# A nanobody against CutA: design review

The starting nanobody covered a surface of the divalent-cation tolerance protein CutA, from Actinomycetes, where acidic side chains surrounded an exposed tryptophan and tyrosine, and an adjoining loop offered open backbone. All structures and outcomes here were computed predictions, not laboratory results.

Target sequence: MCDDVQPTAAEFVTVQTTVEDEPQAERLAAALLDAGLGACVQVSAVRSFYRWKGEVHDDPEQLLTVKTTAAAVPGIKELLTRDHPYEEPELIVQPILDGSPGYLGWVRENTIAPA

Starting nanobody: QVQLVESGGGPVEAGGSLRLSCAASGRISSSINLAWFRQAPGKEREFLSVLRWSKNVTSIADSVKGRFTMSRDPAKITVYLQMNGLKPEDTAVYYCAAVDDPFRRSRYKPSYFDDWGQGTQVTVSS

The predicted pose of the binder on its target:
């Protein structure tokens, strides 16, 4: 009888969202950190290319990458619904497959525990 | 369709102030964006500011930052453009425009807005 090997959900994740400019990114990052919903919020300038109303756009945006836990994701979704400047913002959750034990331990310690 | 009516334009001396209003009515979605544009004679319409209604979030063009501010009256789907320190270069027809954009998929070009008001004239004398 072989052992059951079940895929486990990643304990650690990144969450990505975008906003229009640096002041919006700073406010949202502060809100996420203050709520304990991420250990780190990285902000990157990006250029977004997309089609809308028959045209291709080239828009500067700010990308937020939240280093956090899967347990924090429901709270992040709630915060973004309330505080994100867009009604239907980008919200993508990506698993962290592996990382240094010290760094991931730090992420766990700086993200609120599940209830 | 959204109907837009601008008001509050008129003559003003350089250095003066005006407050424009835009009243919106009709089919108003929760993700409506309301914007101010202006068009000087012989020029293209220029983006000034936009307010995302449900979030009460504004963006304002660098060219008027510090002089113009956009706000809303939530009781009666109305937005305002407060214009201070007016210059002769601000002489234009000022337009209100609307688009439903929950995803922020526009860079505020005139062609992306679906509904427009008739405009209100602002004339700044020296």
């Amino acid at each position: 009888m072989c052992d059951d090997v079940q895929p486990t959900a990643a304990e650690f994740v990144t969450v990505q969202t975008t906003v229009e400019d640096e002041p919006q990114a700073e406010r949202l990052a502060a809100a996420l950190l203050d709520a304990g919903l991420g250990a780190c919020v990285q902000v990157s300038a990006v250029r977004s290319f997309y089609r809308w109303k028959g045209e291709v756009h080239d828009d500067p945006e700010q990308l937020l990458t939240v280093k956090t836990t899967a347990a924090a994701v429901p709270g992040i979704k709630e915060l973004l619904t309330r505080d994100h400047p867009y009604e239907e913002p980008e919200l993508i959750v990506q698993p962290i497959l592996d990382g240094s034990p010290g760094y991931l331990g730090w992420v766990r310690e700086n993200t609120i525990a599940p209830a | 369709q959204v109907q837009l009516v601008e008001s509050g334009g008129g003559p003003v001396e350089a250095g003066g102030s005006l407050r424009l209003s835009c009243a919106a009515s009709g089919r108003i979605s929760s993700s409506i964006n309301l914007a101010w544009f202006r068009q000087a004679p012989g020029k293209e319409r220029e983006f000034l500011s936009v307010l995302r209604w449900s979030k009460n979030v504004t963006s304002i063009a660098d060219s008027v930052k510090g002089r113009f501010t956009m706000s809303r009256d939530p009781a009666k789907i109305t937005v305002y453009l407060q214009m201070n320190g007016l210059k002769p270069e601000d002489t234009a027809v000022y337009y209100c425009a609307a688009v439903d954009d929950p995803f922020r998929r526009s860079r505020y070009k005139p062609s992306y807005f679906d509904d427009w008001g008739q405009g209100t004239q602002v004339t700044v004398s020296s």

Numbering is sequential along each chain, not by an antibody scheme. At the start, the binder's CDR2 lay against the target loop from His84 to Glu88. CDR3 shared that loop and extended across the target's Tyr50 and Trp52 to Glu20 and Asp59. Each variant was made from the best design so far, called the working design.

## Asn33Asp/Val57Ile/Arg107Gly

Carrying Asn33Asp/Val57Ile/Arg107Gly, the binder was predicted to bind less well than the working design. Asn33 in CDR1 had made no steady contact, Val57 in CDR2 had rested on target Pro85, and Arg107 in CDR3 had paired with target Asp59. Losing that charge pair may have mattered, but the variant could not be placed reliably and the edits were not separated.

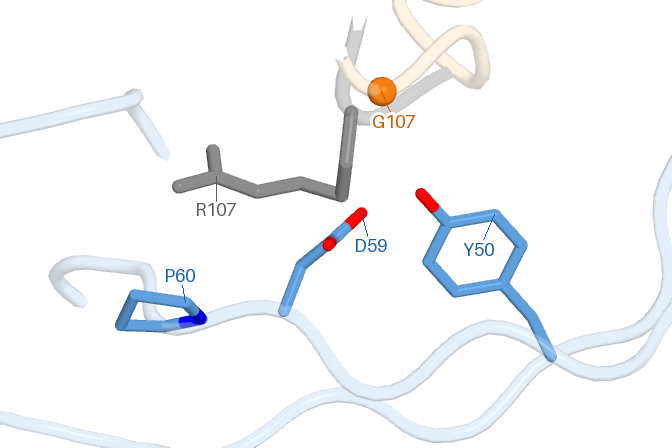
Arg107Gly near target Tyr50, Asp59 and Pro60, with the old side chain gray, the new orange and target residues blue, as in all close-ups. Each close-up shows one of several predicted models, with close polar atoms joined by dashes; some don't hold up in repeat predictions, and the text doesn't count them.

## Pro102Phe

Pro102Phe was expected to make the binder less potent, and its pose was uncertain. Pro102 in CDR3 had formed backbone-to-backbone hydrogen bonds with target Glu87 and Glu88. Proline's rigidity may have helped hold that alignment.

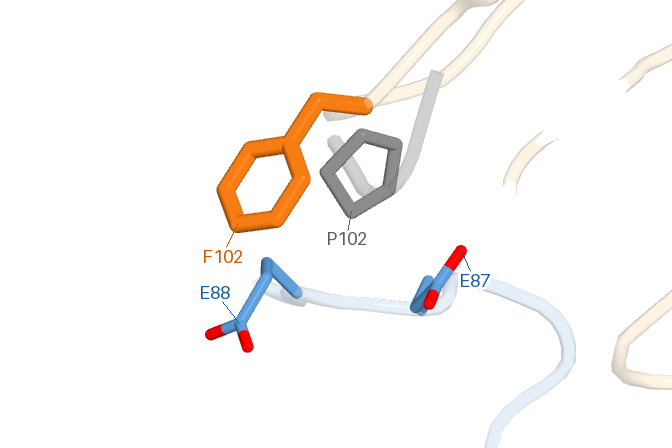
Pro102Phe beside target Glu87 and Glu88.

## Lys55Tyr

Our model estimated that Lys55Tyr greatly diminished binding, leaving no dependable pose. Lys55 in CDR2 had hydrogen-bonded to the backbone of target Thr81 and His84 while lying against His84, Pro85 and Glu87. A flexible amine suits the carbonyls at a helix end, and a stiff phenol probably could not replace it.

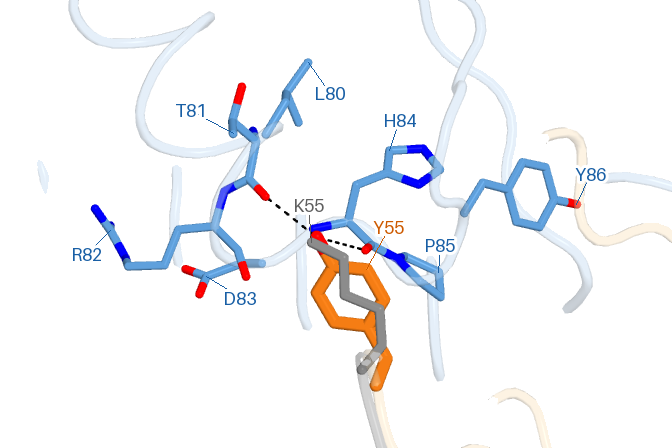
Lys55Tyr beside the target stretch from Leu80 to Tyr86.

## Pro102Leu/Ser106Asp/Tyr112Ser

Predicted binding with Pro102Leu/Ser106Asp/Tyr112Ser worsened sharply. These CDR3 edits disturbed both the backbone pairing site at Pro102 and the cover that Ser106 and Tyr112 had given target Trp52. Tyr112 had also hydrogen-bonded to target Glu55 and His57. No clear pose emerged to show which edit cost most.

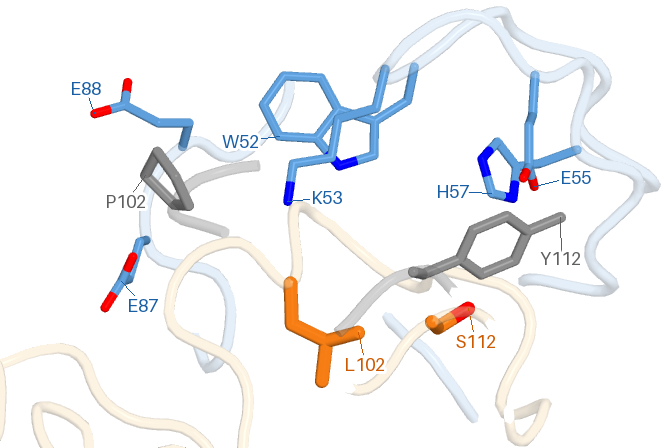
Tyr112Ser and Pro102Leu with target Trp52, Glu55, His57, Glu87 and Glu88.

## Ser31Glu/Arg52Tyr/Lys55Asp

With Ser31Glu/Arg52Tyr/Lys55Asp, the binder was modelled as severely impaired in binding, and its placement was unresolved. Ser31 in CDR1 and Arg52 and Lys55 in CDR2 had all touched target Glu87, Arg52 through a salt bridge. Removing positive charges and adding negative ones there plausibly turned attraction into repulsion.

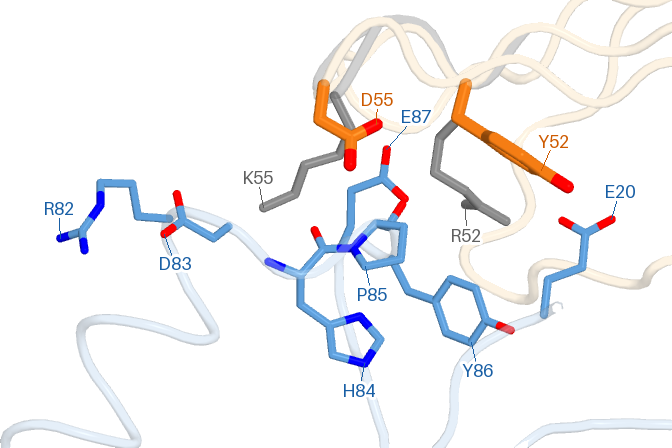
Lys55Asp and Arg52Tyr, laid onto the earlier design's pose, near target His84, Pro85 and Glu87.

## Tyr108Leu

Tyr108Leu left the binder about equally potent in the prediction and was not kept. Tyr108 in CDR3 had only grazed target Glu20, and leucine made no lasting contact, so there was apparently little to lose.

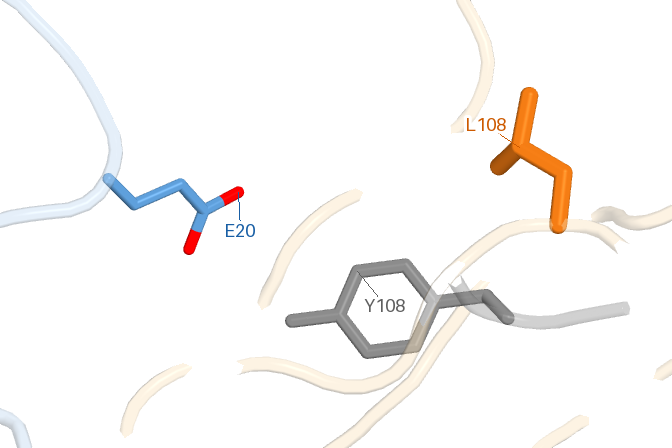
Tyr108Leu near target Glu20.

## Pro102His/Arg105Ile

The model estimated that Pro102His/Arg105Ile weakened binding, with no trustworthy pose. Besides replacing the proline next to target Glu87 and Glu88, the variant removed CDR3's Arg105, which had lain on target Tyr50 and Trp52. Isoleucine lacks arginine's reach and charge, though either edit could have been responsible.

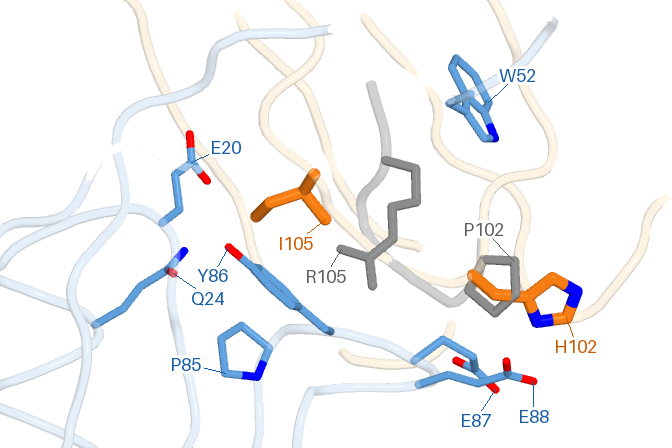
Pro102His and Arg105Ile with target Glu20, Trp52, Glu87 and Glu88.

## Asp101Lys

Computed binding with Asp101Lys worsened, and the complex became uncertain. Asp101 in CDR3 had only brushed target Trp52 and Glu87, so its contacts did not explain the result. Adding positive charge was evidently not enough, even on this acidic surface.

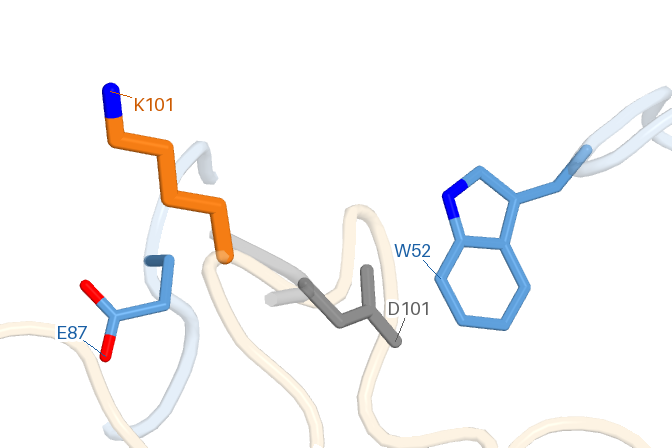
Asp101Lys near target Trp52 and Glu87.

## Asp101Tyr/Pro102Asn

Carrying Asp101Tyr/Pro102Asn, the binder was expected to bind more weakly, and it found no convincing pose. Asp101 had been marginal, whereas Pro102 had paired with the target's loop backbone. The earlier Pro102Phe result made the proline's loss a plausible cause, but the tyrosine's effect remained unknown.

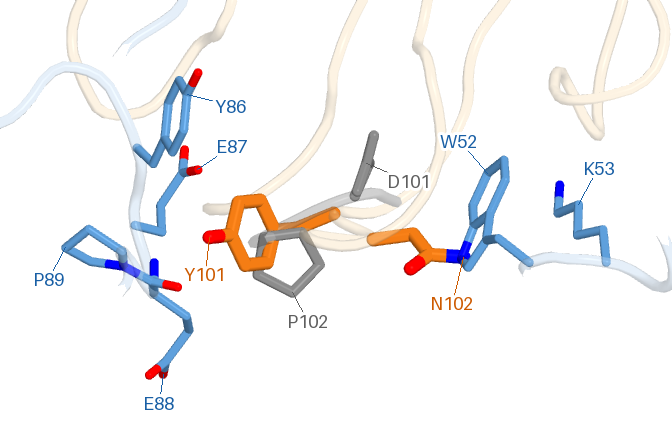
Pro102Asn and Asp101Tyr, laid onto the earlier design's pose, near target Trp52, Glu87 and Glu88.

## Arg105Glu

Arg105Glu was predicted to render the binder less potent, without a reliable pose. Arg105 had covered target Tyr50 and Trp52, with a backbone hydrogen bond to Tyr50. Glutamate probably suited those rings less well and brought like charge toward target Asp59 and Glu61.

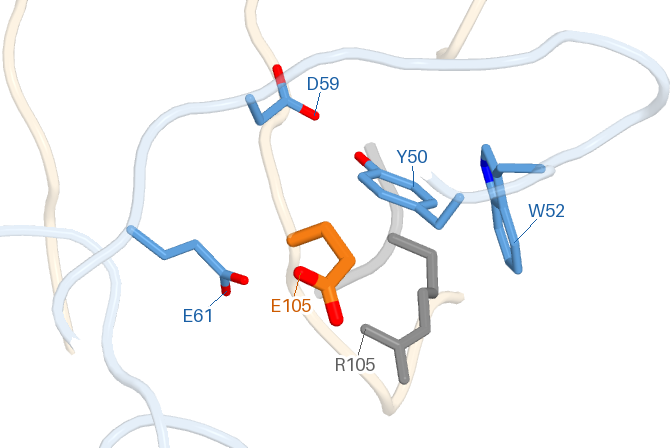
Arg105Glu with target Tyr50, Trp52, Asp59 and Glu61.

## Ser54Arg/Tyr112Asp

Our model estimated that Ser54Arg/Tyr112Asp greatly boosted binding, and this became the working design. In CDR2, Ser54 had hydrogen-bonded to target Glu87; Arg54 lay against that residue and bonded to its backbone. Asp112 retained the contact with target Trp52 and the backbone bond to Lys53 but gave up Glu55 and His57. Binder Tyr108 also settled against target Glu20. A long cation by the acidic loop was an appealing explanation, although neither edit was tested alone.

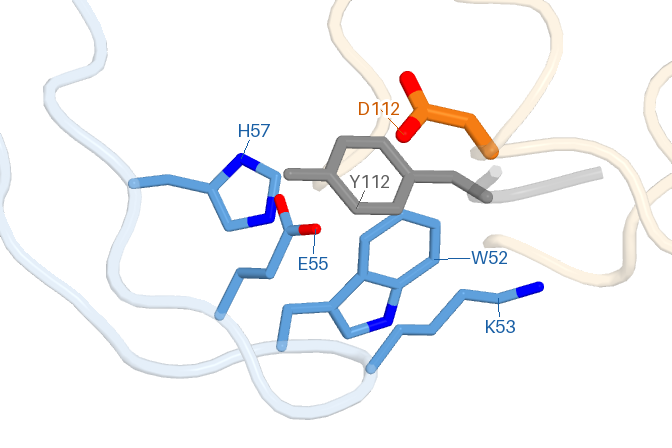
Tyr112Asp with target Trp52, Lys53, Glu55 and His57.

## Arg104His

Predicted binding with Arg104His fell steeply. Arg104 in CDR3 had formed salt bridges with target Asp59 and Glu61. The shorter, largely neutral histidine lost them, though it touched target Tyr86 and hydrogen-bonded to Glu20. Binder Arg52 also lost its bridge to target Glu87. New bridges from binder Arg54 and Arg107 apparently did not compensate in this setting.

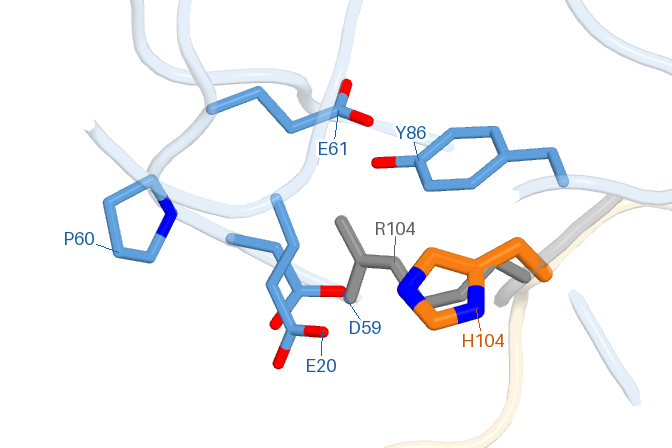
Arg104His with target Glu20, Asp59, Glu61 and Tyr86.

## Arg54Ser/Arg107His/Asp112Tyr

Carrying Arg54Ser/Arg107His/Asp112Tyr, the binder was much impaired in modelled binding. The reversions restored the hydrogen bonds from Ser54 to target Glu87 and from Tyr112 to target His57. His107 lay on target Trp52, whereas Arg107 had reached Asp58 and Asp59. Undoing the earlier gain could account for the drop, so the histidine's share was unclear.

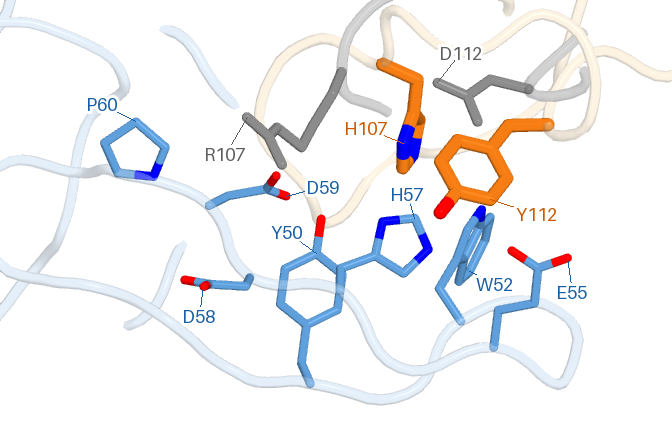
Asp112Tyr and Arg107His with target Trp52, His57, Asp58 and Asp59.

## Ser59Lys/Pro102Arg/Arg105Thr

Ser59Lys/Pro102Arg/Arg105Thr was expected to make the binder far less potent. In CDR2, Ser59 had scarcely reached target Glu20, while Lys59 lay against it and paired with Asp21. Arg102 kept the backbone bonds to target Glu87 and Glu88, so these did not strictly require proline. Thr105 left target Tyr50 and Trp52 for Glu20 and Tyr86, and binder Ser31, Arg54 and Lys55 each lost a contact with the target loop. That rearrangement may have outweighed the new salt bridge.

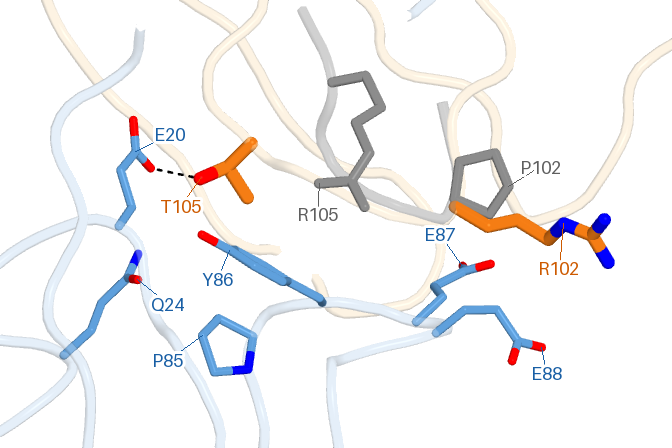
Arg105Thr and Pro102Arg, with the old binder laid onto the new pose, near target Glu20, Tyr86, Glu87 and Glu88.

## Ser31Tyr

The model estimated that Ser31Tyr strengthened binding, and the edit was carried forward. Ser31 had touched only target Glu87; tyrosine spanned Glu87 and Glu88 and hydrogen-bonded to the latter. Its long, uncharged ring and hydroxyl seemed well suited to these glutamates. CDR3 shifted too, with Arg104 leaving target Glu20 and Asp59 for Tyr50.

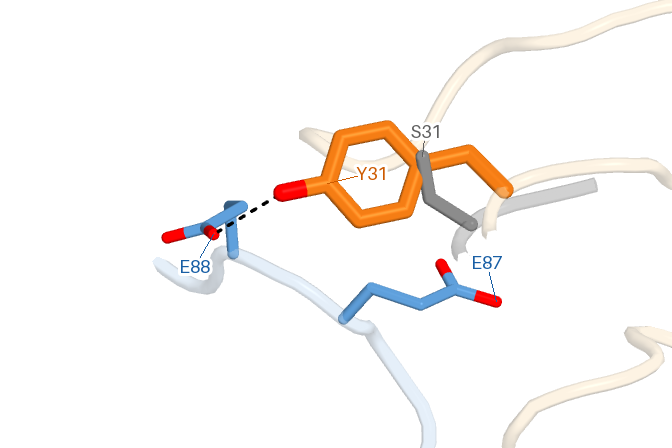
Ser31Tyr beside target Glu87 and Glu88.

## Asp101Phe/Arg104His/Arg107Lys

Computed binding with Asp101Phe/Arg104His/Arg107Lys worsened greatly. Phe101 lay on target Trp52, as the aspartate now had, and His104 traded target Tyr50 for Glu20, Glu61 and Tyr86. Arg107 had covered target Tyr50 and Trp52 and hydrogen-bonded to Tyr50, but lysine only skimmed Asp58 and Asp59. Binder Arg52 also lost its bond to the backbone of target Pro85. Arginine's flat guanidinium may have supplied something at position 107 that charge alone could not.

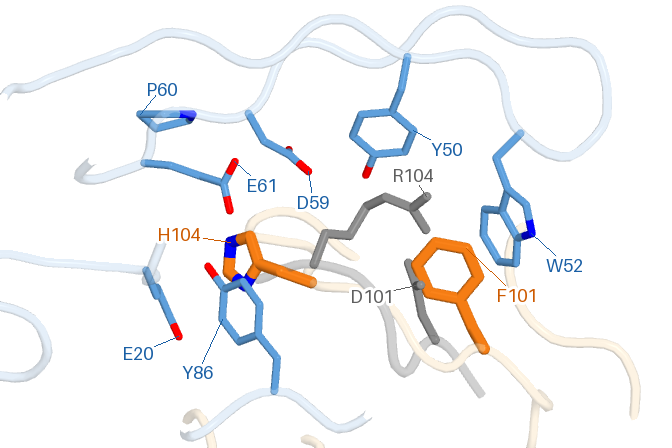
Arg104His and Asp101Phe with target Glu20, Tyr50, Trp52, Glu61 and Tyr86.

## Asp101Phe/Arg104His/Tyr108Arg

Carrying Asp101Phe/Arg104His/Tyr108Arg, the binder showed improved predicted binding and became the working design. Phe101 covered both Tyr50 and Trp52 of the target, while His104 stayed on Tyr50 and hydrogen-bonded to Glu61. Arg108 exchanged tyrosine's hydrogen bond to target Asp59 for a salt bridge with Glu20. The preceding variant shared Phe101 and His104, so the difference lay in keeping Arg107, adding Arg108, or both. Those arginines may have supplied enough charge to make histidine acceptable at 104.

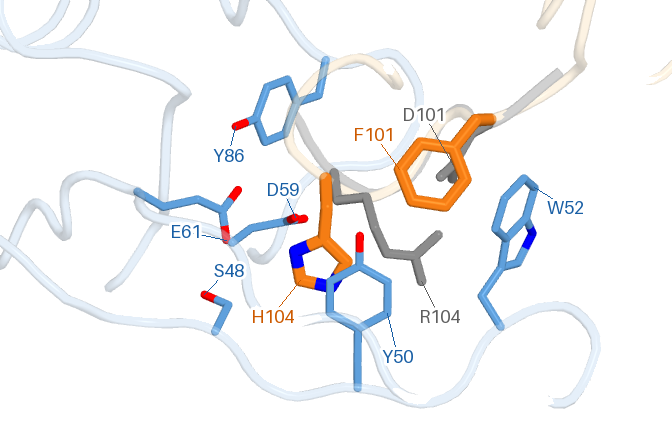
Arg104His and Asp101Phe with target Tyr50, Trp52, Asp59 and Glu61.

## The final design and what CutA wants

The best design overall carried Ser31Tyr/Ser54Arg/Asp101Phe/Arg104His/Tyr108Arg/Tyr112Asp. It had a confidently modelled interface and was predicted to bind far better than the start.

Final nanobody: QVQLVESGGGPVEAGGSLRLSCAASGRISSYINLAWFRQAPGKEREFLSVLRWRKNVTSIADSVKGRFTMSRDPAKITVYLQMNGLKPEDTAVYYCAAVDFPFHRSRRKPSDFDDWGQGTQVTVSS

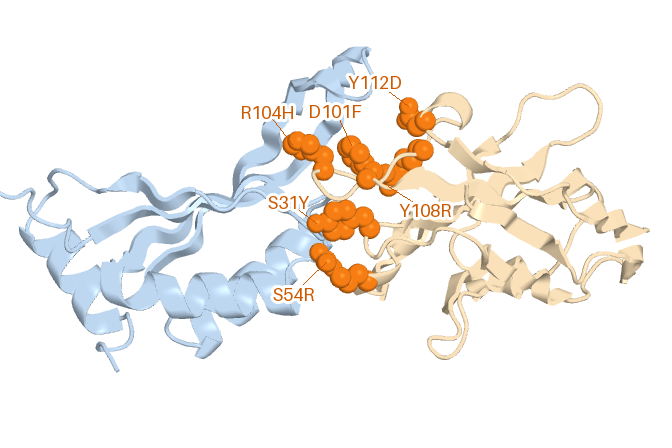
The whole final complex, with the target pale blue, the binder pale orange and side chains that differ from the start as orange spheres.

Along the target loop from His84 to Glu88, the predictions favored long hydrogen-bond donors: binder Tyr31 against Glu88, Arg52 and Arg54 against Glu87, and Lys55 at the backbone of Thr81 and His84. Pro102 was worth keeping for its backbone pairing, since every variant that replaced it fared worse.

Over target Tyr50 and Trp52, they favored flat side chains, with binder Phe101 and Arg107 covering the rings. The surrounding acids suited arginines, with binder Arg105 and Arg108 at target Glu20 and Arg107 at Asp59. Phe101 and His104 were favored only together with Arg107 and Arg108. Asp112 arrived only alongside Arg54 and ended near the like charge of target Glu55, so its own value remained uncertain.

The predictions argued against replacing binder Lys55, Arg105 or Arg107, against adding acids near target Glu87, and against removing Arg104 on its own. Positive charge was favored where it could reach a suitable partner, and was no general remedy, as Asp101Lys showed.